Nanobody variants against Cas2

The target is the CRISPR-associated endoribonuclease Cas2 from Halobacteria, or possibly one domain of it: MQVIVVYDVPAKRTRIYRKLLRRRLEHLQYSVFFGELTAGQVTAMKNEIESELEPTDSIVVFEFDNPHAFDHTTFGDADEPGSRFT

The starting binder is a nanobody (VHH): QWQLVESGGGLVQAGGSLRLSCTASGFTFSLEDMGWYRQTAGNEREWVAFIRSSGRTSYADSVKGRFTISRDNAKNTVYLQMNSLKPEDTAVYYCAALTLSSGVVFRRNVYWGQGTPVTVSS

Predicted structure:
């Protein structure tokens, strides 16, 4: 399962989410992380996000079951994000 | 139906203290995360303090070290102890229950109380 995570949080809280997400995902740019996870890993990541979530925070998790569906999705970059940074 | 009733607001001089209370009903209080927000005229409500069901707390920078949020699950009550009050703390204070949104977006949904006015004079 391919995953993209985007967060919008106060600047002082960005380190919390960068540390949390780098356990399983690669930093693409700014507040965007990408990688391939198992269903169990996605569940674990979501639980960790929920445990840190404060009223100021917003996090979006995109999940793609089909590798071709990801190849056709643009997230502000024409290239496949994960392949350039792995 | 979820109900949040605030009390303890009023007029206080700068440097003074005030304790707000909020009594909850219509839901399992001990399982819910709670918070305080405030609103000045012509502005959006701003978050002030947050307390999780676990007891872990967080504060906005503008009130850190001066305000303390606490909860009493036996009384279904959340408190905001406000110390070293400043004129800029003047606002209507709202108790809130903060739930997790479901689905793709991780964000807090907010259920509001009616509000209690606080005025801090110089």
């Amino acid at each position: 399962m391919q995953v993209i995570v985007v967060y919008d949080v106060p600047a002082k809280r960005t380190r919390i989410y960068r540390k949390l997400l780098r356990r399983r995902l690669e930093h693409l740019q700014y507040s965007v992380f990408f990688g391939e996870l198992t269903a169990g890993q996605v569940t674990a990541m979501k639980n960790e996000i929920e445990s840190e979530l404060e009223p100021t925070d917003s996090i979006v998790v995109f999940e793609f079951d089909n590798p071709h569906a990801f190849d056709h999705t643009t997230f502000g970059d024409a290239d496949e994000p994960g392949s350039r940074f792995t | 139906q979820w109900q949040l009733v605030e009390s303890g607001g009023g007029l206080v001089q700068a440097g003074g203290s005030l304790r707000l209370s909020c009594t909850a009903s219509g839901f399992t209080f001990s399982l819910e995360d709670m918070g305080w927000y405030r609103q000045t005229a012509g502005n959006e409500r701003e978050w002030v303090a947050f307390i999780r069901s676990s007891g872990r707390t967080s504060y906005a920078d503008s009130v850190k070290g001066r305000f303390t949020i606490s909860r009493d699950n036996a009384k279904n009550t959340v408190y905001l102890q406000m110390n070293s009050l400043k004129p800029e703390d003047t606002a209507v204070y709202y108790c809130a229950a903060l739930t997790l949104s479901s689905g793709v977006v991780f964000r807090r949904n907010v259920y509001w109380g009616q509000g209690t006015p606080v005025t801090v004079s110089s």

The site on Cas2 runs from a helix (Lys46 and Ile49 to Glu52) through a loop (Leu53 to Asp57) into a strand (Ser58 to Val61). The nanobody's CDR3 pairs with the strand and reaches across to the helix, while CDR2 meets the end of the helix and the loop. In the framework, Trp47 rests on target Pro55 and Thr56, and Asp61 forms a salt bridge with target Lys12.

Every structure and every statement about binding here comes from prediction, not measurement. Residues are numbered sequentially along each chain, not by an antibody scheme. Each variant is made from the incumbent, the best design so far, and compared with it.

1. R108L replaces a CDR3 arginine that hydrogen-bonds to the backbone of target Leu53 and lies against Pro55. Computed binding goes down, and the starting design remains the incumbent. The variant has no reliable pose from which to read contacts. Leucine cannot donate that hydrogen bond, and its shorter, branched side chain probably covers too little of the loop to compensate.

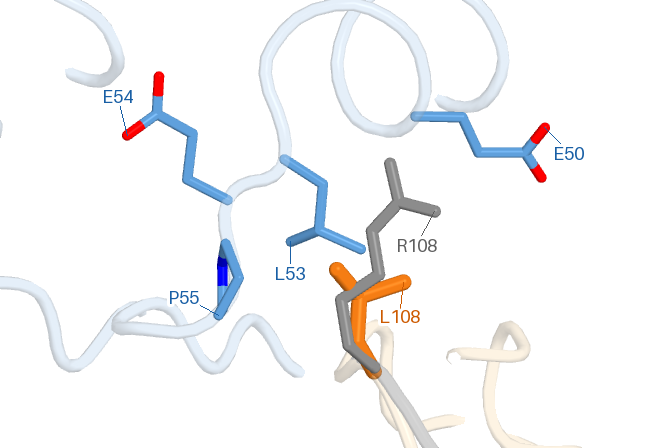
R108L is shown with the old side chain in gray, the new one in orange, and target Glu50, Leu53, Glu54 and Pro55 in blue. In every panel, a dashed line is a polar contact in that particular model; the text counts only contacts that most of the models share.

2. In CDR2, R52K changes an arginine that hydrogen-bonds to the backbone of target Ser51, Glu52 and Leu53. Computed binding falls sharply, and the nanobody can no longer be placed with confidence. Lysine keeps the positive charge, so charge alone seems insufficient. Arginine's broad guanidinium group can serve several carbonyls at the end of a helix, an arrangement that a compact amine is unlikely to match.

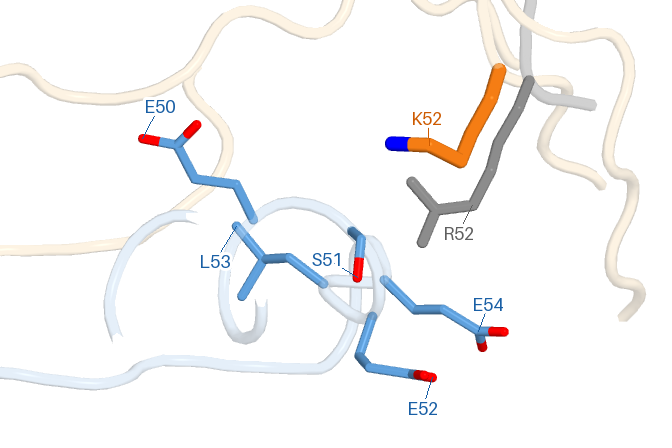
R52K is shown beside target residues Glu50 through Glu54.

3. R107T and R108E change neighbours in CDR3. Arg107 hydrogen-bonds to target Ser58, and Arg108 contacts target Leu53 and Pro55. Together the changes send computed binding far down, leaving no dependable pose. Removing two positive charges and adding a negative one plausibly suits this acidic stretch of Cas2 poorly, though the share of each change is unknown.

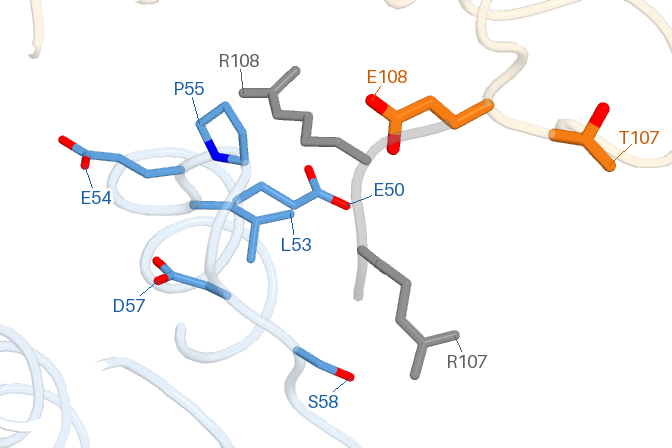
R107T and R108E are laid onto the incumbent's pose near target Glu50, Leu53, Glu54, Pro55, Asp57 and Ser58.

4. L98W enlarges a CDR3 residue that touches target Pro55. The result is a large drop in computed binding, with no trustworthy model of the new contacts. Binder Trp47, Phe50 and Arg108 already gather around the same proline, so there may be no room for an indole ring.

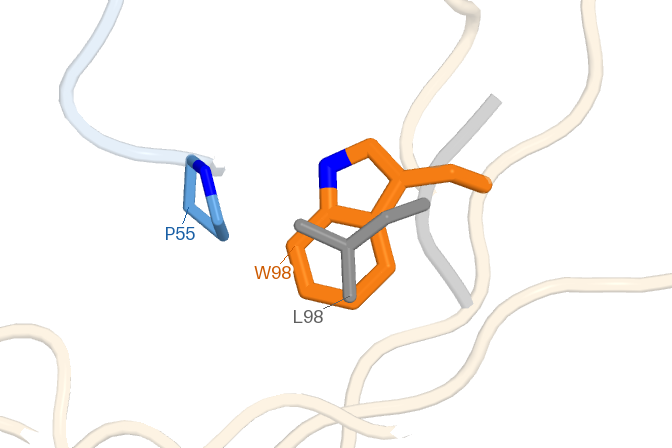
L98W is laid onto the incumbent's pose next to target Pro55.

5. This variant combines S58N in CDR2 with F106R in CDR3. Binder Ser58 hydrogen-bonds to target Glu54. Binder Phe106 sits among target Lys46, Ile49, Glu50, Leu53, Ile59 and Val61, and its backbone pairs with that of Ile59. Computed binding goes down steeply, and the pose becomes uncertain. Putting a charge into the largely hydrophobic groove between helix and strand is a likely cause, but the asparagine may also contribute.

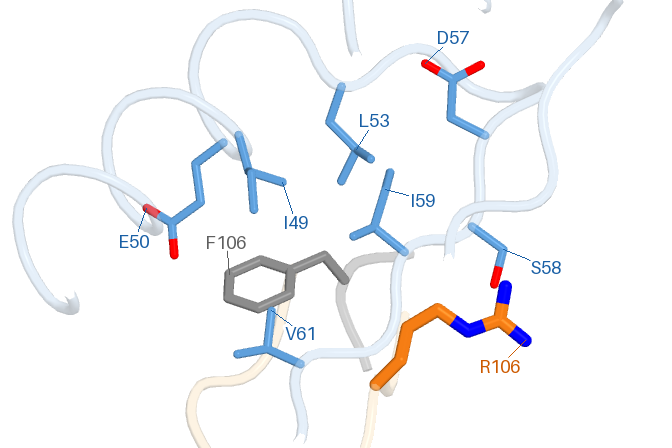
F106R is laid onto the incumbent's pose among target Ile49, Glu50, Leu53, Asp57, Ser58, Ile59 and Val61.

6. F50Y and S58F both fall in CDR2, where Phe50 lies against target Glu54 and Pro55, and the binder's Ser58 hydrogen-bonds to that same glutamate. Computed binding is much lower, and no clear pose emerges. One change adds a hydroxyl, while the other trades a small hydrogen-bonding group for a ring. Either could crowd the target loop.

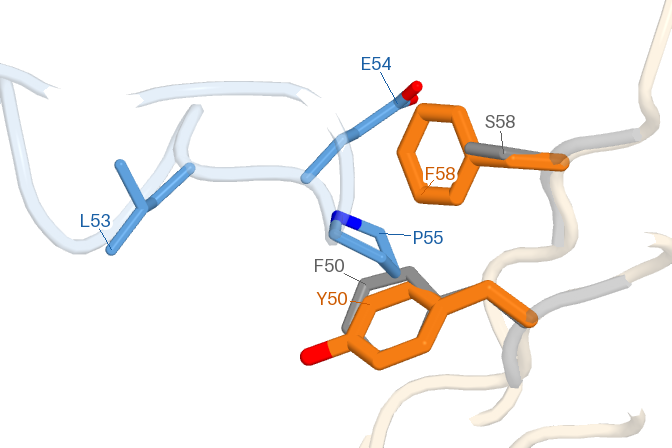
F50Y and S58F are laid onto the incumbent's pose by target Leu53, Glu54 and Pro55.

7. R108Y puts an aromatic ring in place of the CDR3 arginine that bonds to the backbone of target Leu53 and touches Pro55. Computed binding goes up, and this variant becomes the incumbent. Tyr108 gives up the hydrogen bond but lies along target Leu53, Glu54 and Pro55. Elsewhere, binder Arg52 gains a hydrogen bond to the backbone of target Glu50, and binder Arg107 settles against target Ser58. A flat ring probably covers the loop in a way that leucine cannot.

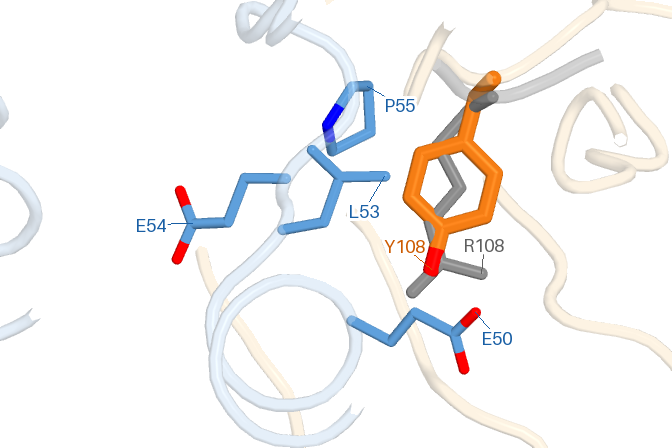
R108Y is shown with target Glu50, Leu53, Glu54 and Pro55.

8. Y108I exchanges that tyrosine, which spans target Leu53 to Pro55, for a branched aliphatic residue. Computed binding drops a long way, and the complex cannot be modelled reliably. Taken with the leucine variant, this suggests that hydrophobicity is not enough at binder position 108. Reach and a planar group, which tyrosine and arginine share, appear to matter more.

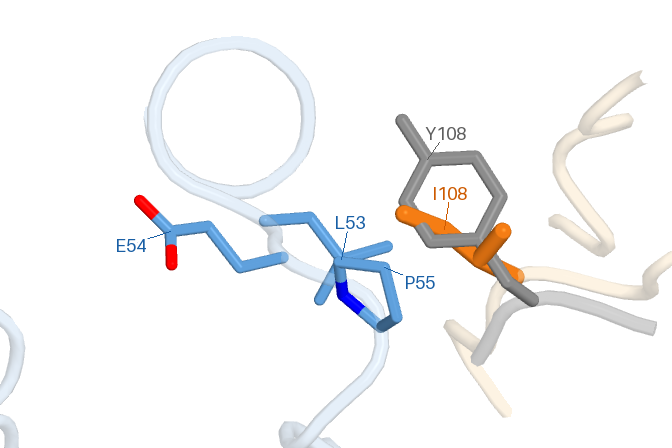
Y108I is shown against target Leu53, Glu54 and Pro55.

9. R52Y and R56S replace two CDR2 arginines. In the incumbent, Arg52 hydrogen-bonds to the backbone of target Glu50, Ser51 and Leu53, and Arg56 to that of target Ser51. The pair takes computed binding far down, with no settled pose. Neither new side chain is likely to reproduce the bonding to the helix end, and both lack the charge that complements it. This agrees with R52K but does not show how much binder Arg56 matters alone.

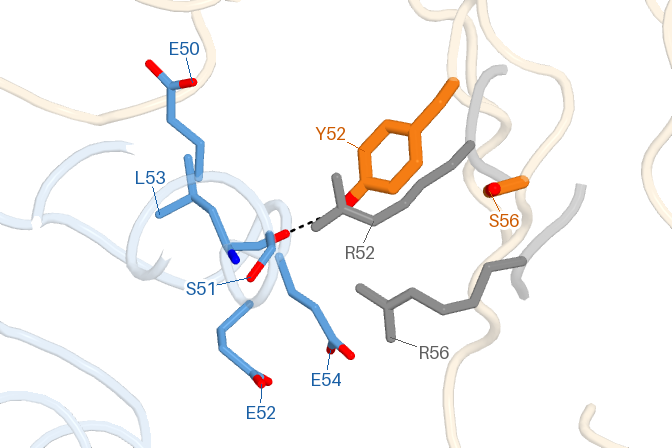
R52Y and R56S are shown near target residues Glu50 through Glu54.

10. F106Q changes only the CDR3 phenylalanine lodged between the target's helix and strand, against Ile49, Leu53, Ile59, Val61 and their neighbours. Computed binding goes down heavily. There is no reliable pose to inspect, but this time the loss belongs to position 106 alone. A flexible, polar amide is presumably a poor substitute for a ring among these nonpolar side chains.

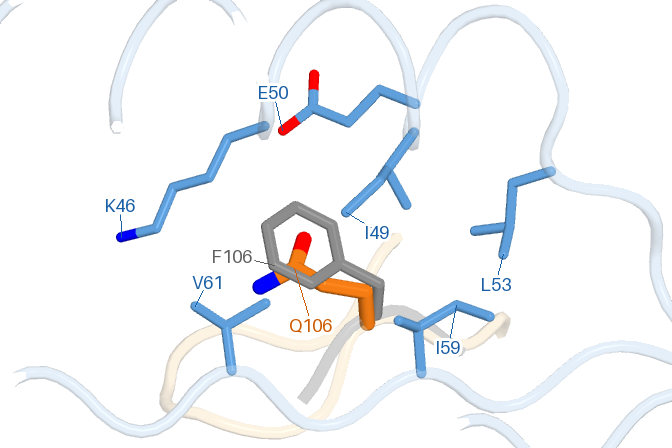
F106Q is shown among target Lys46, Ile49, Glu50, Leu53, Ile59 and Val61.

11. L100F enlarges a CDR3 leucine that rests on target Glu50 and Leu53. Computed binding goes down, so the leucine stays. Phe100 touches the same residues, and binder Ser102 even gains packing and a hydrogen bond with target Glu50. These contacts do not explain the decline.

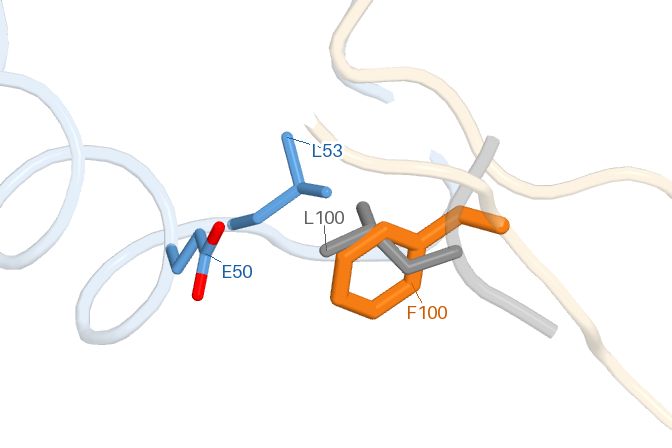
L100F is shown beside target Glu50 and Leu53.

12. G103F and V110P change two CDR3 residues, neither of which has a consistent contact with the target. Computed binding rises, and both changes join R108Y in the new incumbent. Phe103 lies against target Glu50 and hydrogen-bonds through its own backbone to target Lys46. Pro110 makes no lasting contact, and binder Leu98 loses its contact with target Pro55. The gain could come from added coverage of the helix, from proline restraining CDR3, or from both.

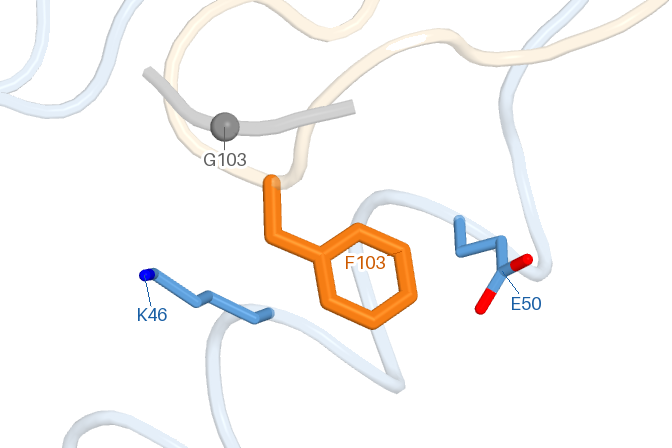
G103F is shown with target Lys46 and Glu50.

13. V104G and F106L shrink two CDR3 residues. Val104 pairs backbone to backbone with target Val61, and Phe106 fills the groove while pairing with target Ile59. Computed binding falls below the incumbent's. Both backbone pairings survive, but Leu106 packs only against target Ile49 and Glu50. Binder Leu100 also loses target Leu53, and binder Phe103 loses its contacts with the helix. An underfilled groove, a looser loop around the glycine, or both could account for this.

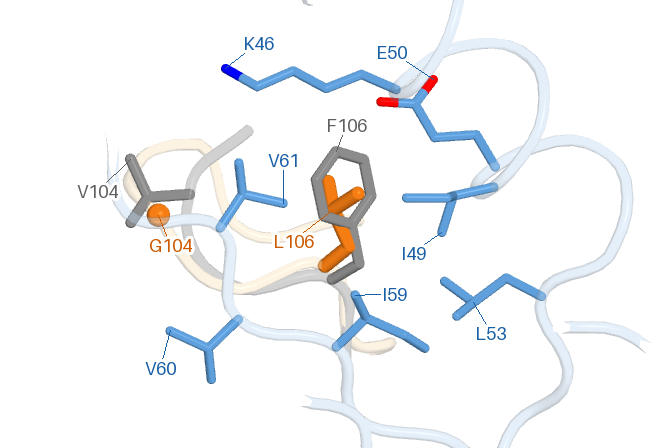
V104G and F106L are shown with target Lys46, Ile49, Glu50, Leu53 and Ile59 through Val61.

14. F103A and Y108P remove two rings from CDR3. Phe103 contacts target Lys46 and Glu50, while Tyr108 covers target Leu53 to Pro55. A steep fall in computed binding follows, and the nanobody's placement is unresolved. Proline lacks tyrosine's reach and may distort the backbone, while alanine offers the helix little surface. The two effects cannot be separated.

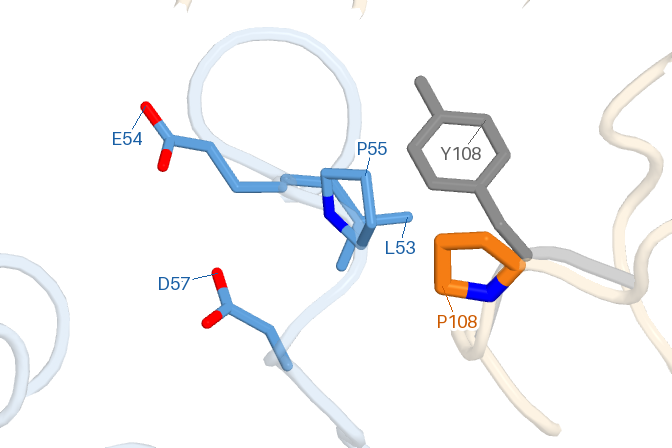
Y108P is shown near target Leu53, Glu54, Pro55 and Asp57.

15. R107K changes the CDR3 arginine that both hydrogen-bonds to and leans on target Ser58. Computed binding holds about level, and the incumbent keeps its arginine. Lys107 retains the packing without the hydrogen bond, which suggests that this bond adds little. The same substitution is costly at binder position 52, so how conservative it is depends on the arginine's job.

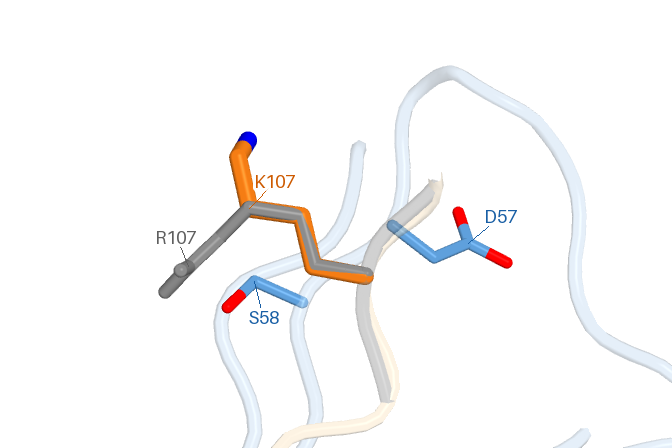
R107K is shown beside target Asp57 and Ser58.

16. F106L is now paired with Y108F, changing the CDR3 ring in the groove and the one over target Leu53 to Pro55. Computed binding goes down, and neither change is kept. Phe108 touches the same residues as tyrosine. Leu106 keeps its backbone pairing and packs against target Lys46, Ile49 and Ile59, but no longer Glu50, Leu53 or Val61. Binder Leu100 loses target Leu53, and binder Phe103 loses target Glu50. The resemblance to variant 13 points to the leucine, although neither variant isolates it.

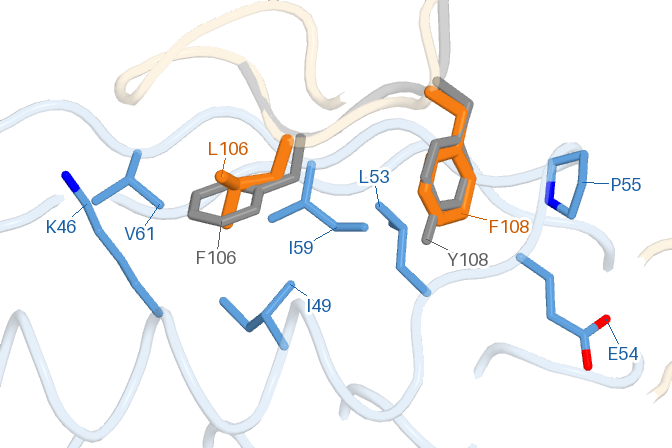
F106L and Y108F are shown with target Lys46, Ile49, Leu53, Glu54, Pro55, Ile59 and Val61.

The best design overall is variant 12, which carries G103F, R108Y and V110P. Its computed binding is far above that of the starting design, and its interface is predicted with moderate confidence.

Its sequence is: QWQLVESGGGLVQAGGSLRLSCTASGFTFSLEDMGWYRQTAGNEREWVAFIRSSGRTSYADSVKGRFTISRDNAKNTVYLQMNSLKPEDTAVYYCAALTLSSFVVFRYNPYWGQGTPVTVSS

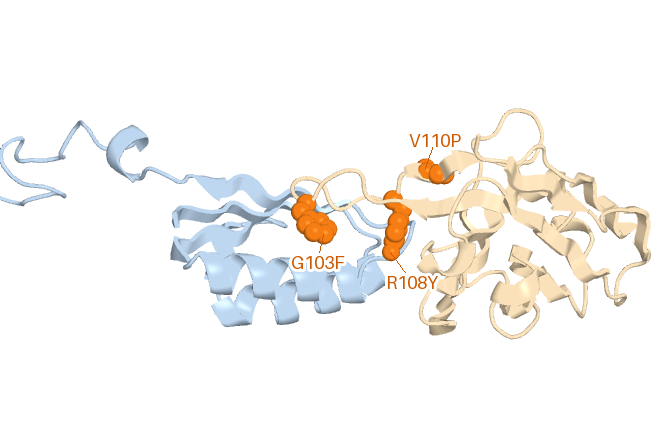
The whole final complex is shown with Cas2 in pale blue, the nanobody in pale orange, and the side chains from G103F, R108Y and V110P as orange spheres.

Against this site, the predictions favor a CDR3 that pairs with the target strand through the backbone of positions 104 and 106 and lays aromatic rings on the surface alongside. Binder position 106 does best with phenylalanine filling the groove between helix and strand, and position 108 with tyrosine across the loop at target Pro55. Binder Phe103 and Pro110 are favored as a pair, leucine is preferred to phenylalanine at 100, and 107 accepts arginine or lysine. In CDR2, the predictions favor arginine at 52 to bond with the backbone at the end of the target helix, with Arg56 bonding nearby.

They disfavor polar or charged residues at binder position 106, and probably the smaller leucine too, along with branched aliphatic residues at 108, lysine at 52 and tryptophan at 98. On the weaker evidence of paired changes, they also argue against glutamate or proline at 108 and against extra bulk at binder positions 50 and 58, which face the target loop.